# Swapping side chains in a minibinder against a JAB domain-containing protein

The target was a JAB domain-containing protein from Pseudomonadota.

Target sequence: MSFVATWIVPGTQQLVYLREQPLEVFSRYIQEGIDSKEAGGILLGHVRGEHLEIIEATEPSFWDRRFRFLFERMPHFHHKLAMKRWRESNGLVRYIGEWHTHPQNVPTPSSIDLREWQILAADRRDGRPLLALIVGCNGLHVEYMYATGERRILHQPTHVTVADQ

Starting minibinder sequence: DDEEAFRFIERLFNYYEKYFNDSGYKEIRRLYEEIKSLLDASGGNMSEEQEKELRRLKRLFYKLIFQSLINYFEYQN

Co-folded model of the target and the binder:
């Protein structure tokens, strides 16, 4: 089963588009049972007007590599140089949100997920909600979480109908 | 091992605390202290429930620190 690439806030034209790389990562890390280890990372991409384009989902090993890279530079470089090298290695894409896996076919967030998402959303400095994504075995859960705890769940475009005609 | 894992977390928090002054500080510090308390209480012998909790705490801790670093780069003008 292929994961859906395009997601929409119902009743709007606000789209989230998942590029090939995030979809490939999600497929690789599907949690196929309760004994499987939960995986997760962050979502990187571009703000395109009212739309989002997600170009990268980081893998679980990302944290060790990025933070160890920084620490290996600190003893030998001024703080500003270390931060410059960090930026160069991460590129110019924006931090958009987070992803993790559930062993469910059609995933739903837990109360713990919602609390953690609100913490992450409240820590954002760009005034945008957090894009939060759960990878299940047969589909994705995709939502915006706001610092206030307000949620907007995104849907596949095929779930949006032109009902008034 | 637990000692190496904790030293990594401690170094990351110390780096964060030394160089950043942002809105995430209270939560990041709280998570650091919870991780330390969990590791101290376990004595190197963690139950399945404790390991699950540690993974949850570490995941959120990493995400918040990374968010702070990205915010720093995106909003440094």
């Amino acid at each position: 089963m292929s994961f859906v690439a395009t997601w929409i806030v119902p009743g709007t034209q606000q789209l989230v588009y998942l590029r090939e790389q995030p979809l490939e990562v999600f497929s690789r890390y599907i949690q196929e049972g309760i004994d499987s280890k939960e995986a997760g990372g962050i979502l990187l991409g571009h703000v395109r007007g009212e739309h989002l384009e997600i170009i990268e989902a980081t893998e679980p090993s990302f944290w060790d590599r990025r933070f160890r890279f920084l620490f290996e530079r600190m003893p030998h470089f001024h703080h500003k140089l270390a931060m410059k090298r960090w930026r160069e290695s991460n590129g110019l894409v924006r931090y958009i949100g987070e992803w993790h896996t559930h062993p469910q076919n059609v995933p739903t967030p837990s109360s713990i997920d919602l609390r953690e998402w609100q913490i992450l959303a409240a820590d954002r400095r760009d005034g945008r909600p957090l894009l939060a994504l759960i990878v299940g075995c047969n589909g994705l859960h995709v939502e915006y979480m706001y610092a206030t705890g307000e949620r907007r769940i995104l849907h596949q475009p095929t779930h949006v109908t032109v009902a008034d005609q | 091992d637990d000692e190496e894992a904790f030293r990594f977390i401690e170094r990351l928090f110390n780096y964060y605390e030394k160089y950043f002054n942002d809105s995430g500080y209270k939560e990041i510090r709280r998570l650091y202290e919870e991780i330390k308390s969990l590791l101290d209480a376990s004595g190197g012998n963690m139950s399945e429930e404790q390991e699950k909790e540690l993974r949850r705490l570490k995941r959120l801790f990493y995400k918040l620190i990374f968010q702070s670093l990205i915010n720093y780069f995106e909003y440094q003008n």

All structures and binding outcomes described here were computed, not measured.

## Round 1: G24->S

The swap G24->S, in the binder's second helix, ranked worse than the starting sequence, which remained the working design. Serine adds a small hydroxyl-bearing side chain, but neither version could be placed reliably on the target, so no contact explained the result.

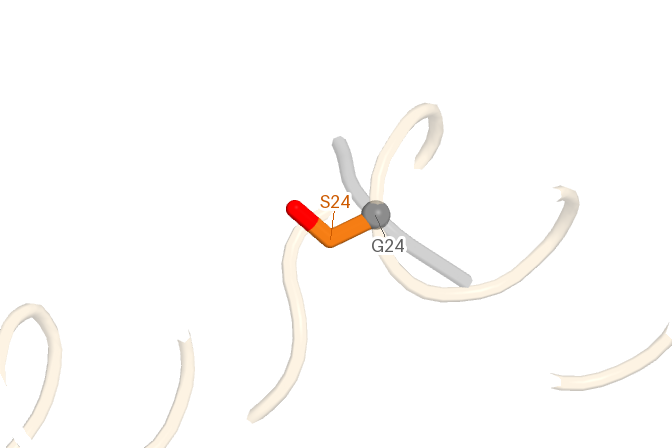
G24->S, with the old binder overlaid on the new pose; close-ups show old side chains in gray, new ones in orange and target residues in blue, though none is near enough here. Here and below, any dashes link polar atoms that lie close in one sampled model; the text follows the consensus of the predictions, so the two can differ.

## Round 2: Y75->F

Y75->F, near the end of the binder's third helix, was predicted to impair binding and was dropped. It kept the aromatic ring and removed the hydroxyl. With the binding mode uncertain before and after, the role of that hydroxyl was unknown.

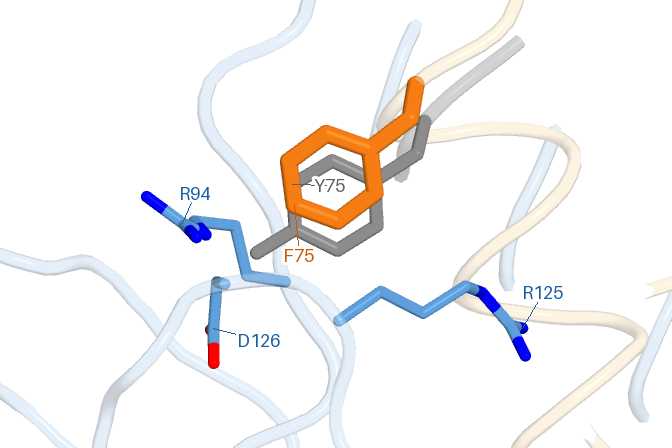
Y75->F with target residues R94, R125 and D126.

## Round 3: Y19->Q + L69->Y

Predicted affinity was lower with Y19->Q + L69->Y, so neither swap was kept. The pair took an aromatic ring from the first helix and added one to the third. No trustworthy pose emerged, and either change could have been responsible.

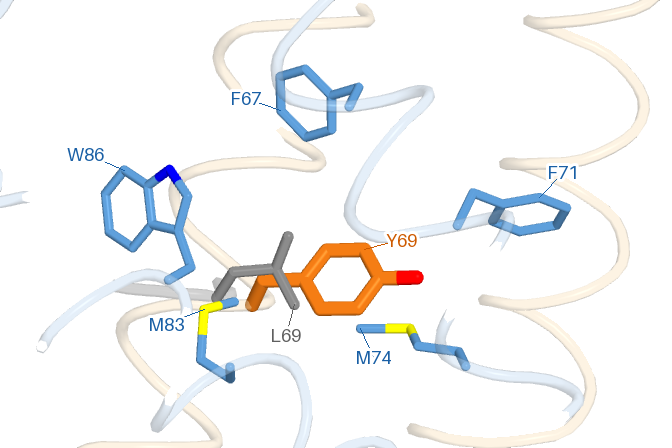
L69->Y with target residues F67, F71, M74, M83 and W86.

## Round 4: L69->N + E74->Y

The variant carrying L69->N + E74->Y was expected to be a weaker binder than the working design and was set aside. In the third helix, a hydrophobic side chain became polar and an acid became aromatic. The placement was still too doubtful to interpret.

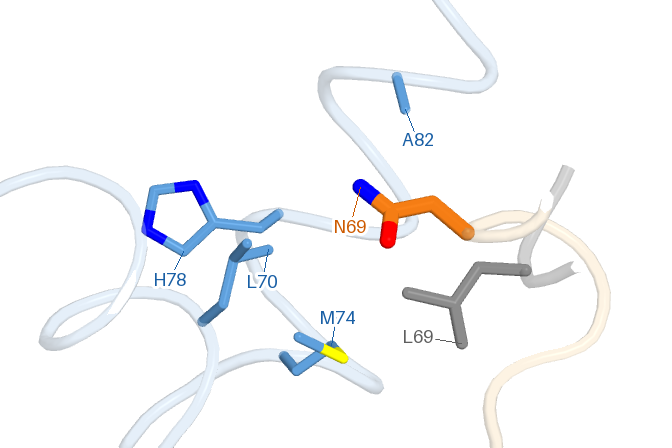
L69->N with target residues L70, M74, H78 and A82, the old binder overlaid on the new pose.

## Round 5: Y62->V + Y72->M

Y62->V + Y72->M ranked worse and was discarded. Both third-helix tyrosines gave way to nonaromatic, hydrophobic side chains, but without a dependable model of the complex, the loss could not be traced to either.

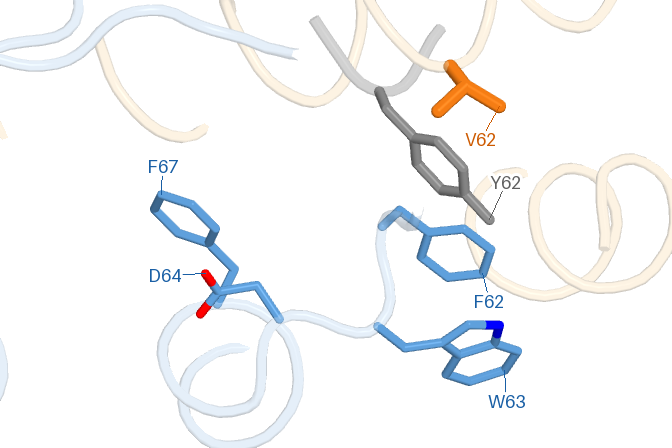
Y62->V with target residues F62, W63, D64 and F67.

## Round 6: L69->R

L69->R was predicted to be damaging, leaving the starting sequence as the working design. It put a positive charge in place of a third-helix leucine, again without a well-defined pose. Every replacement of binder L69 so far had ranked worse, although only this one was tested alone.

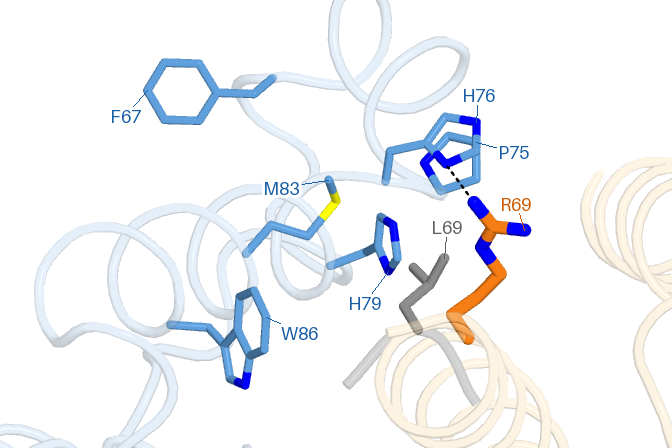
L69->R with target residues including P75, H79, M83 and W86.

## Round 7: F8->K + F73->W

With F8->K + F73->W, predicted affinity was far higher, and the pair became part of the working design. The binder now had a credible pose. Its W73, in the third helix, lay against target H79, M83 and W86, a helical patch whose rings and methionine suit tryptophan's broad face.

Binder K8, in the first helix, rested against target R68, bringing like charges together. The tryptophan contact looked more favorable chemically, but the swaps arrived together, so neither could be given the credit.

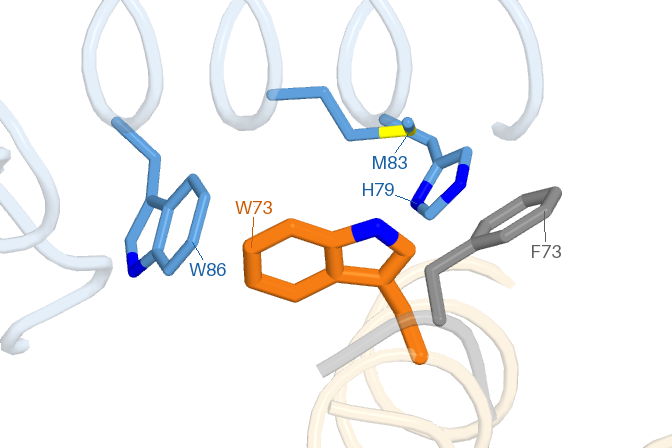
F73->W with target residues H79, M83 and W86, the old binder overlaid on the new pose.

## Round 8: K8->L + L69->A

K8->L + L69->A ranked far worse than the new working design and was rejected. Binder L8 met target F71 instead of R68. Binder L69 had covered target P75 and H79, whereas the small A69 only grazed target M83.

The pose also moved, taking binder Y62 from target F71 and M74 to W63. Any benefit from separating the like charges was apparently outweighed, perhaps by the loss of leucine packing at position 69.

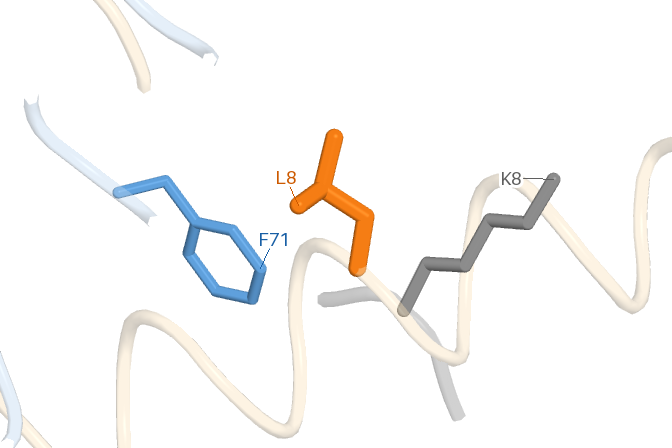
K8->L with target residue F71, the old binder overlaid on the new pose.

## Round 9: N71->E

N71->E, in the third helix, was predicted to impair binding severely and was not kept. Binder N71 had hydrogen-bonded to the target backbone at D123 and R125 and leaned on R125. With glutamate, no reliable pose remained. Glutamate cannot donate hydrogen bonds as an amide does, and its charge may also have been repelled by target D123.

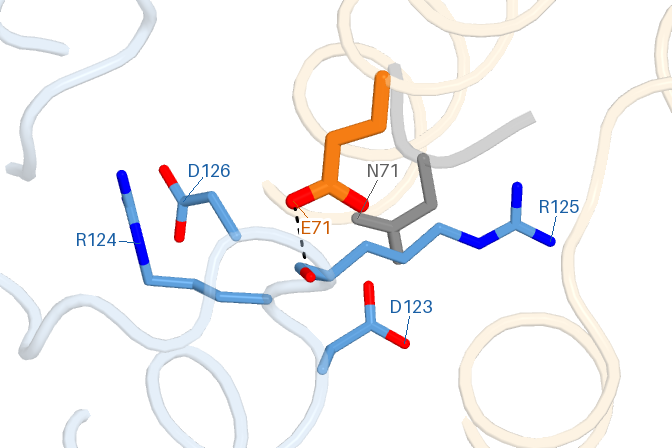
N71->E with target residues D123, R124, R125 and D126.

## Round 10: G24->S

On its return, G24->S was predicted to be highly advantageous, and it joined the working design. Binder G24 had only brushed target D123, while S24 formed a hydrogen bond with it, a natural pairing of hydroxyl and carboxylate.

Elsewhere, binder R55 gained packing against target L70, and binder K58 formed a salt bridge with target E72 while nearing the target's positive R65. Binder N21, E27 and Y62 lost contact with target R125, I119 and F71, respectively.

The same swap had ranked worse in round 1. A likely reading is that serine helped only once F8->K + F73->W had established a pose that put a partner within reach.

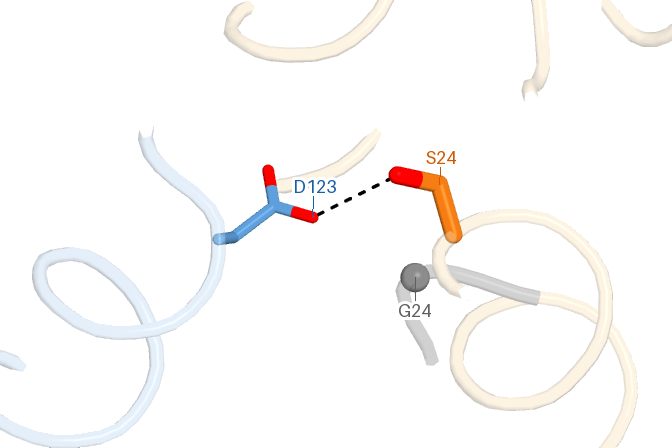
G24->S with target residue D123.

## Round 11: Y62->F

Y62->F was expected to give a much weaker binder, so the tyrosine stayed. Binder Y62 had sat against target E72 and M74, but F62 met target W63 and F67 in a shifted pose. The first helix gained contacts with target F67 and F71, while binder K58 lost its salt bridge to target E72.

The missing hydroxyl may have made the ring prefer a more hydrophobic patch. No hydrogen bond had been modelled for it, however, so this explanation was tentative.

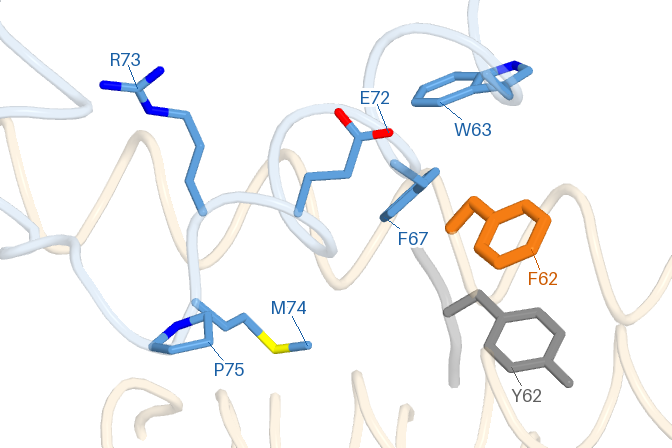
Y62->F with target residues including W63, F67, E72 and M74.

## Round 12: R59->K

Predicted affinity was far lower after R59->K, and the swap was dropped. From the third helix, binder R59 had formed salt bridges with target D113 and E116 and pressed against target L70 and E116. The lysine variant had no convincing placement. Charge alone thus seemed insufficient, probably because arginine's broad guanidinium group can span neighboring acids better than lysine's single amine.

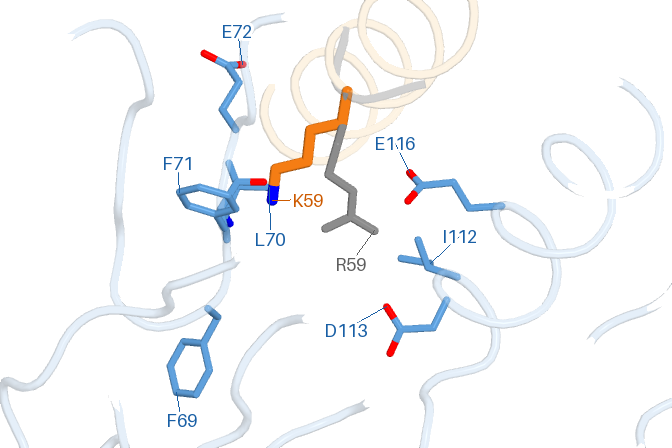
R59->K with target residues including L70, D113 and E116, the variant overlaid on the earlier pose.

## Round 13: Q67->H + W73->F

Q67->H + W73->F was predicted to be very damaging and was not carried forward. Binder H67 preserved the glutamine's hydrogen bonds to target Y95 and D123 and its packing against Y95 and L120. It added packing on D123 but lost the hydrogen bond to the L120 backbone. Binder F73 still touched target M83 and W86, as W73 had.

The pose shifted, separating binder R55 and K58 from target L70 and E72. The lost backbone bond, the smaller ring or both could have mattered, since the local contacts did little to explain so large a drop.

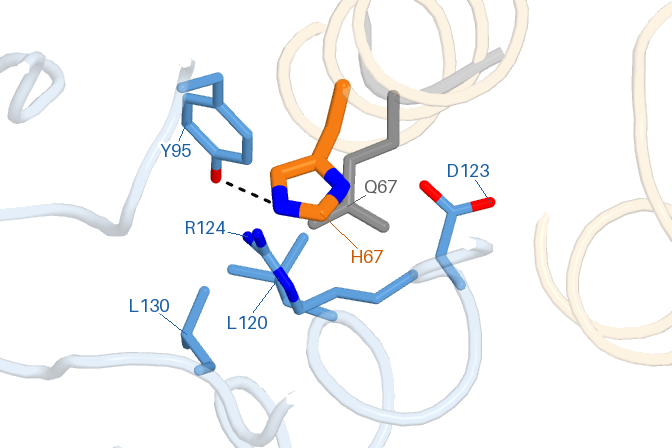
Q67->H with target residues Y95, L120, D123, R124 and L130.

## Round 14: N71->Q

N71->Q ranked far worse, and the working design kept its asparagine. Binder Q71 still bonded to the target backbone at D123 and R125 and added packing on R124, but it lacked the hydrogen bond that N71 by now made to the D123 side chain.

The binder moved, and its R55 and R59 came away from target L70. Accommodating an extra methylene group may have displaced contacts several turns back along the helix.

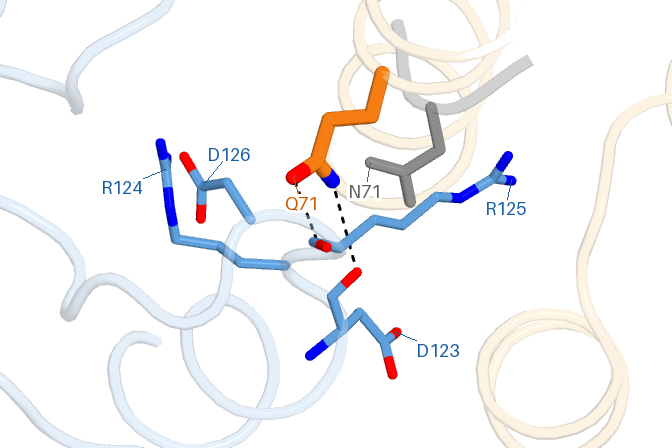
N71->Q with target residues D123, R124, R125 and D126.

## Round 15: Q67->F + N71->I

Together, Q67->F + N71->I were predicted to impair binding greatly, and both were discarded. The binder's amides had hydrogen-bonded to target Y95, L120, D123 and R125, whereas the variant could not be positioned with confidence. Phenylalanine and isoleucine side chains cannot make those bonds and would plausibly leave polar target groups without partners, though their separate effects were not tested.

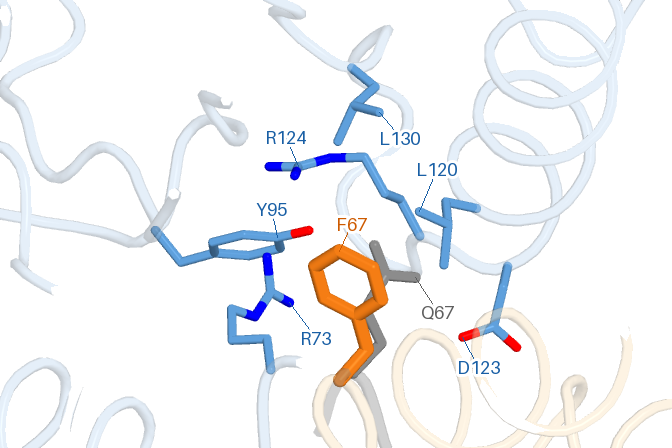
Q67->F with target residues including Y95, L120 and D123, the variant overlaid on the earlier pose.

## Round 16: L64->R

The L64->R variant was expected to be a far weaker binder and was rejected. Binder L64, in the third helix, had nestled against target I119, L120 and D123, and its replacement left the pose uncertain. Although that aspartate might seem an inviting partner for arginine, the neighboring hydrophobic side chains probably made this a poor place for a long, charged group.

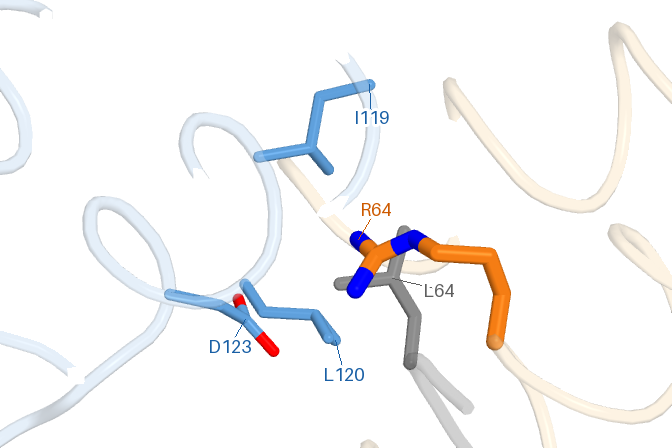
L64->R with target residues I119, L120 and D123.

## Round 17: L60->R

L60->R gave a much lower predicted affinity, so the working design was unchanged. Binder L60, one helical turn from L64, had rested on target I119, and with arginine there was no clear binding mode. Lost hydrophobic packing was a plausible cause, possibly compounded by repulsion from nearby target R115.

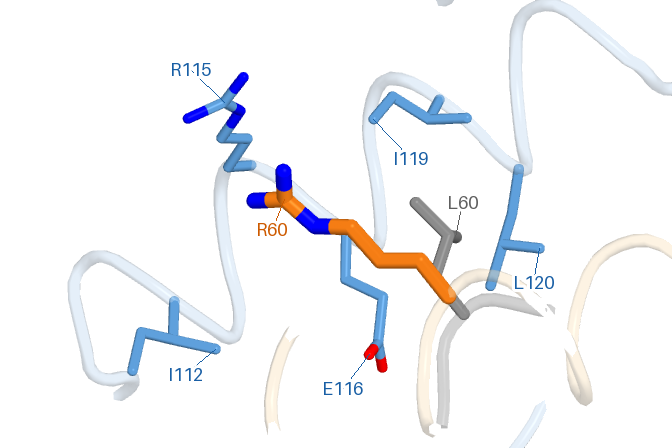
L60->R with target residues including R115, E116 and I119, the variant overlaid on the earlier pose.

## The resulting design: F8->K + G24->S + F73->W

The best design overall came from round 10. It ranked far better than the start and had a confidently predicted interface.

Final sequence: DDEEAFRKIERLFNYYEKYFNDSSYKEIRRLYEEIKSLLDASGGNMSEEQEKELRRLKRLFYKLIFQSLINYWEYQN

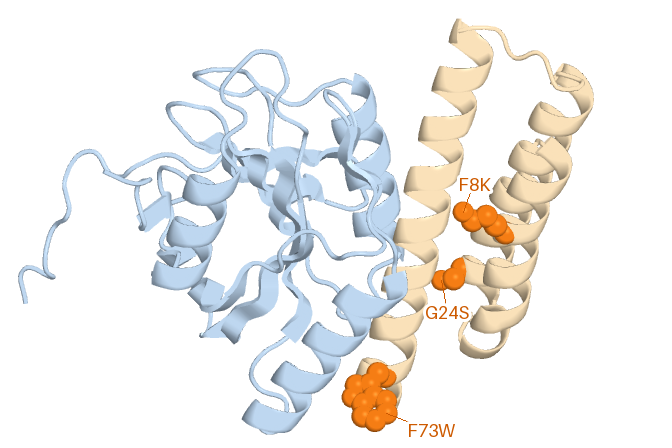
The final complex, with the target in pale blue, the binder in pale orange and the side chains that differ from the start as orange spheres.

## What this target wants from a binder

The predictions favored an interface carried by the binder's third helix, with closely fitted polar side chains. Binder R59 paired with target D113 and E116, while the binder's amides, Q67 and N71, bonded to target Y95, D123 and the nearby backbone. From the second helix, binder S24 also reached target D123, but it was favored only once F8->K + F73->W was present.

Nonpolar packing lay alongside these bonds. The favored design placed leucines at binder positions 60 and 64 over the surface around target I119, tyrosine at 62 against target E72 and M74, and tryptophan at 73 against target M83 and W86. That tryptophan's contribution was never isolated, and its companion K8 made no contact in the final model.

Other modelled contacts went untested. Binder K63 formed salt bridges with target E98 and E116, binder K58 paired with target E72, and binder F66 sat among target I42, P75, H78, H79 and Y95.

The predictions disfavored arginine at binder positions 60 and 64, an acid at 71, and hydrophobic replacement of both amides. Even the conservative swaps R59->K, Y62->F and N71->Q ranked far worse, suggesting that length, shape and hydrogen-bonding groups mattered at those positions as well as broad chemical class.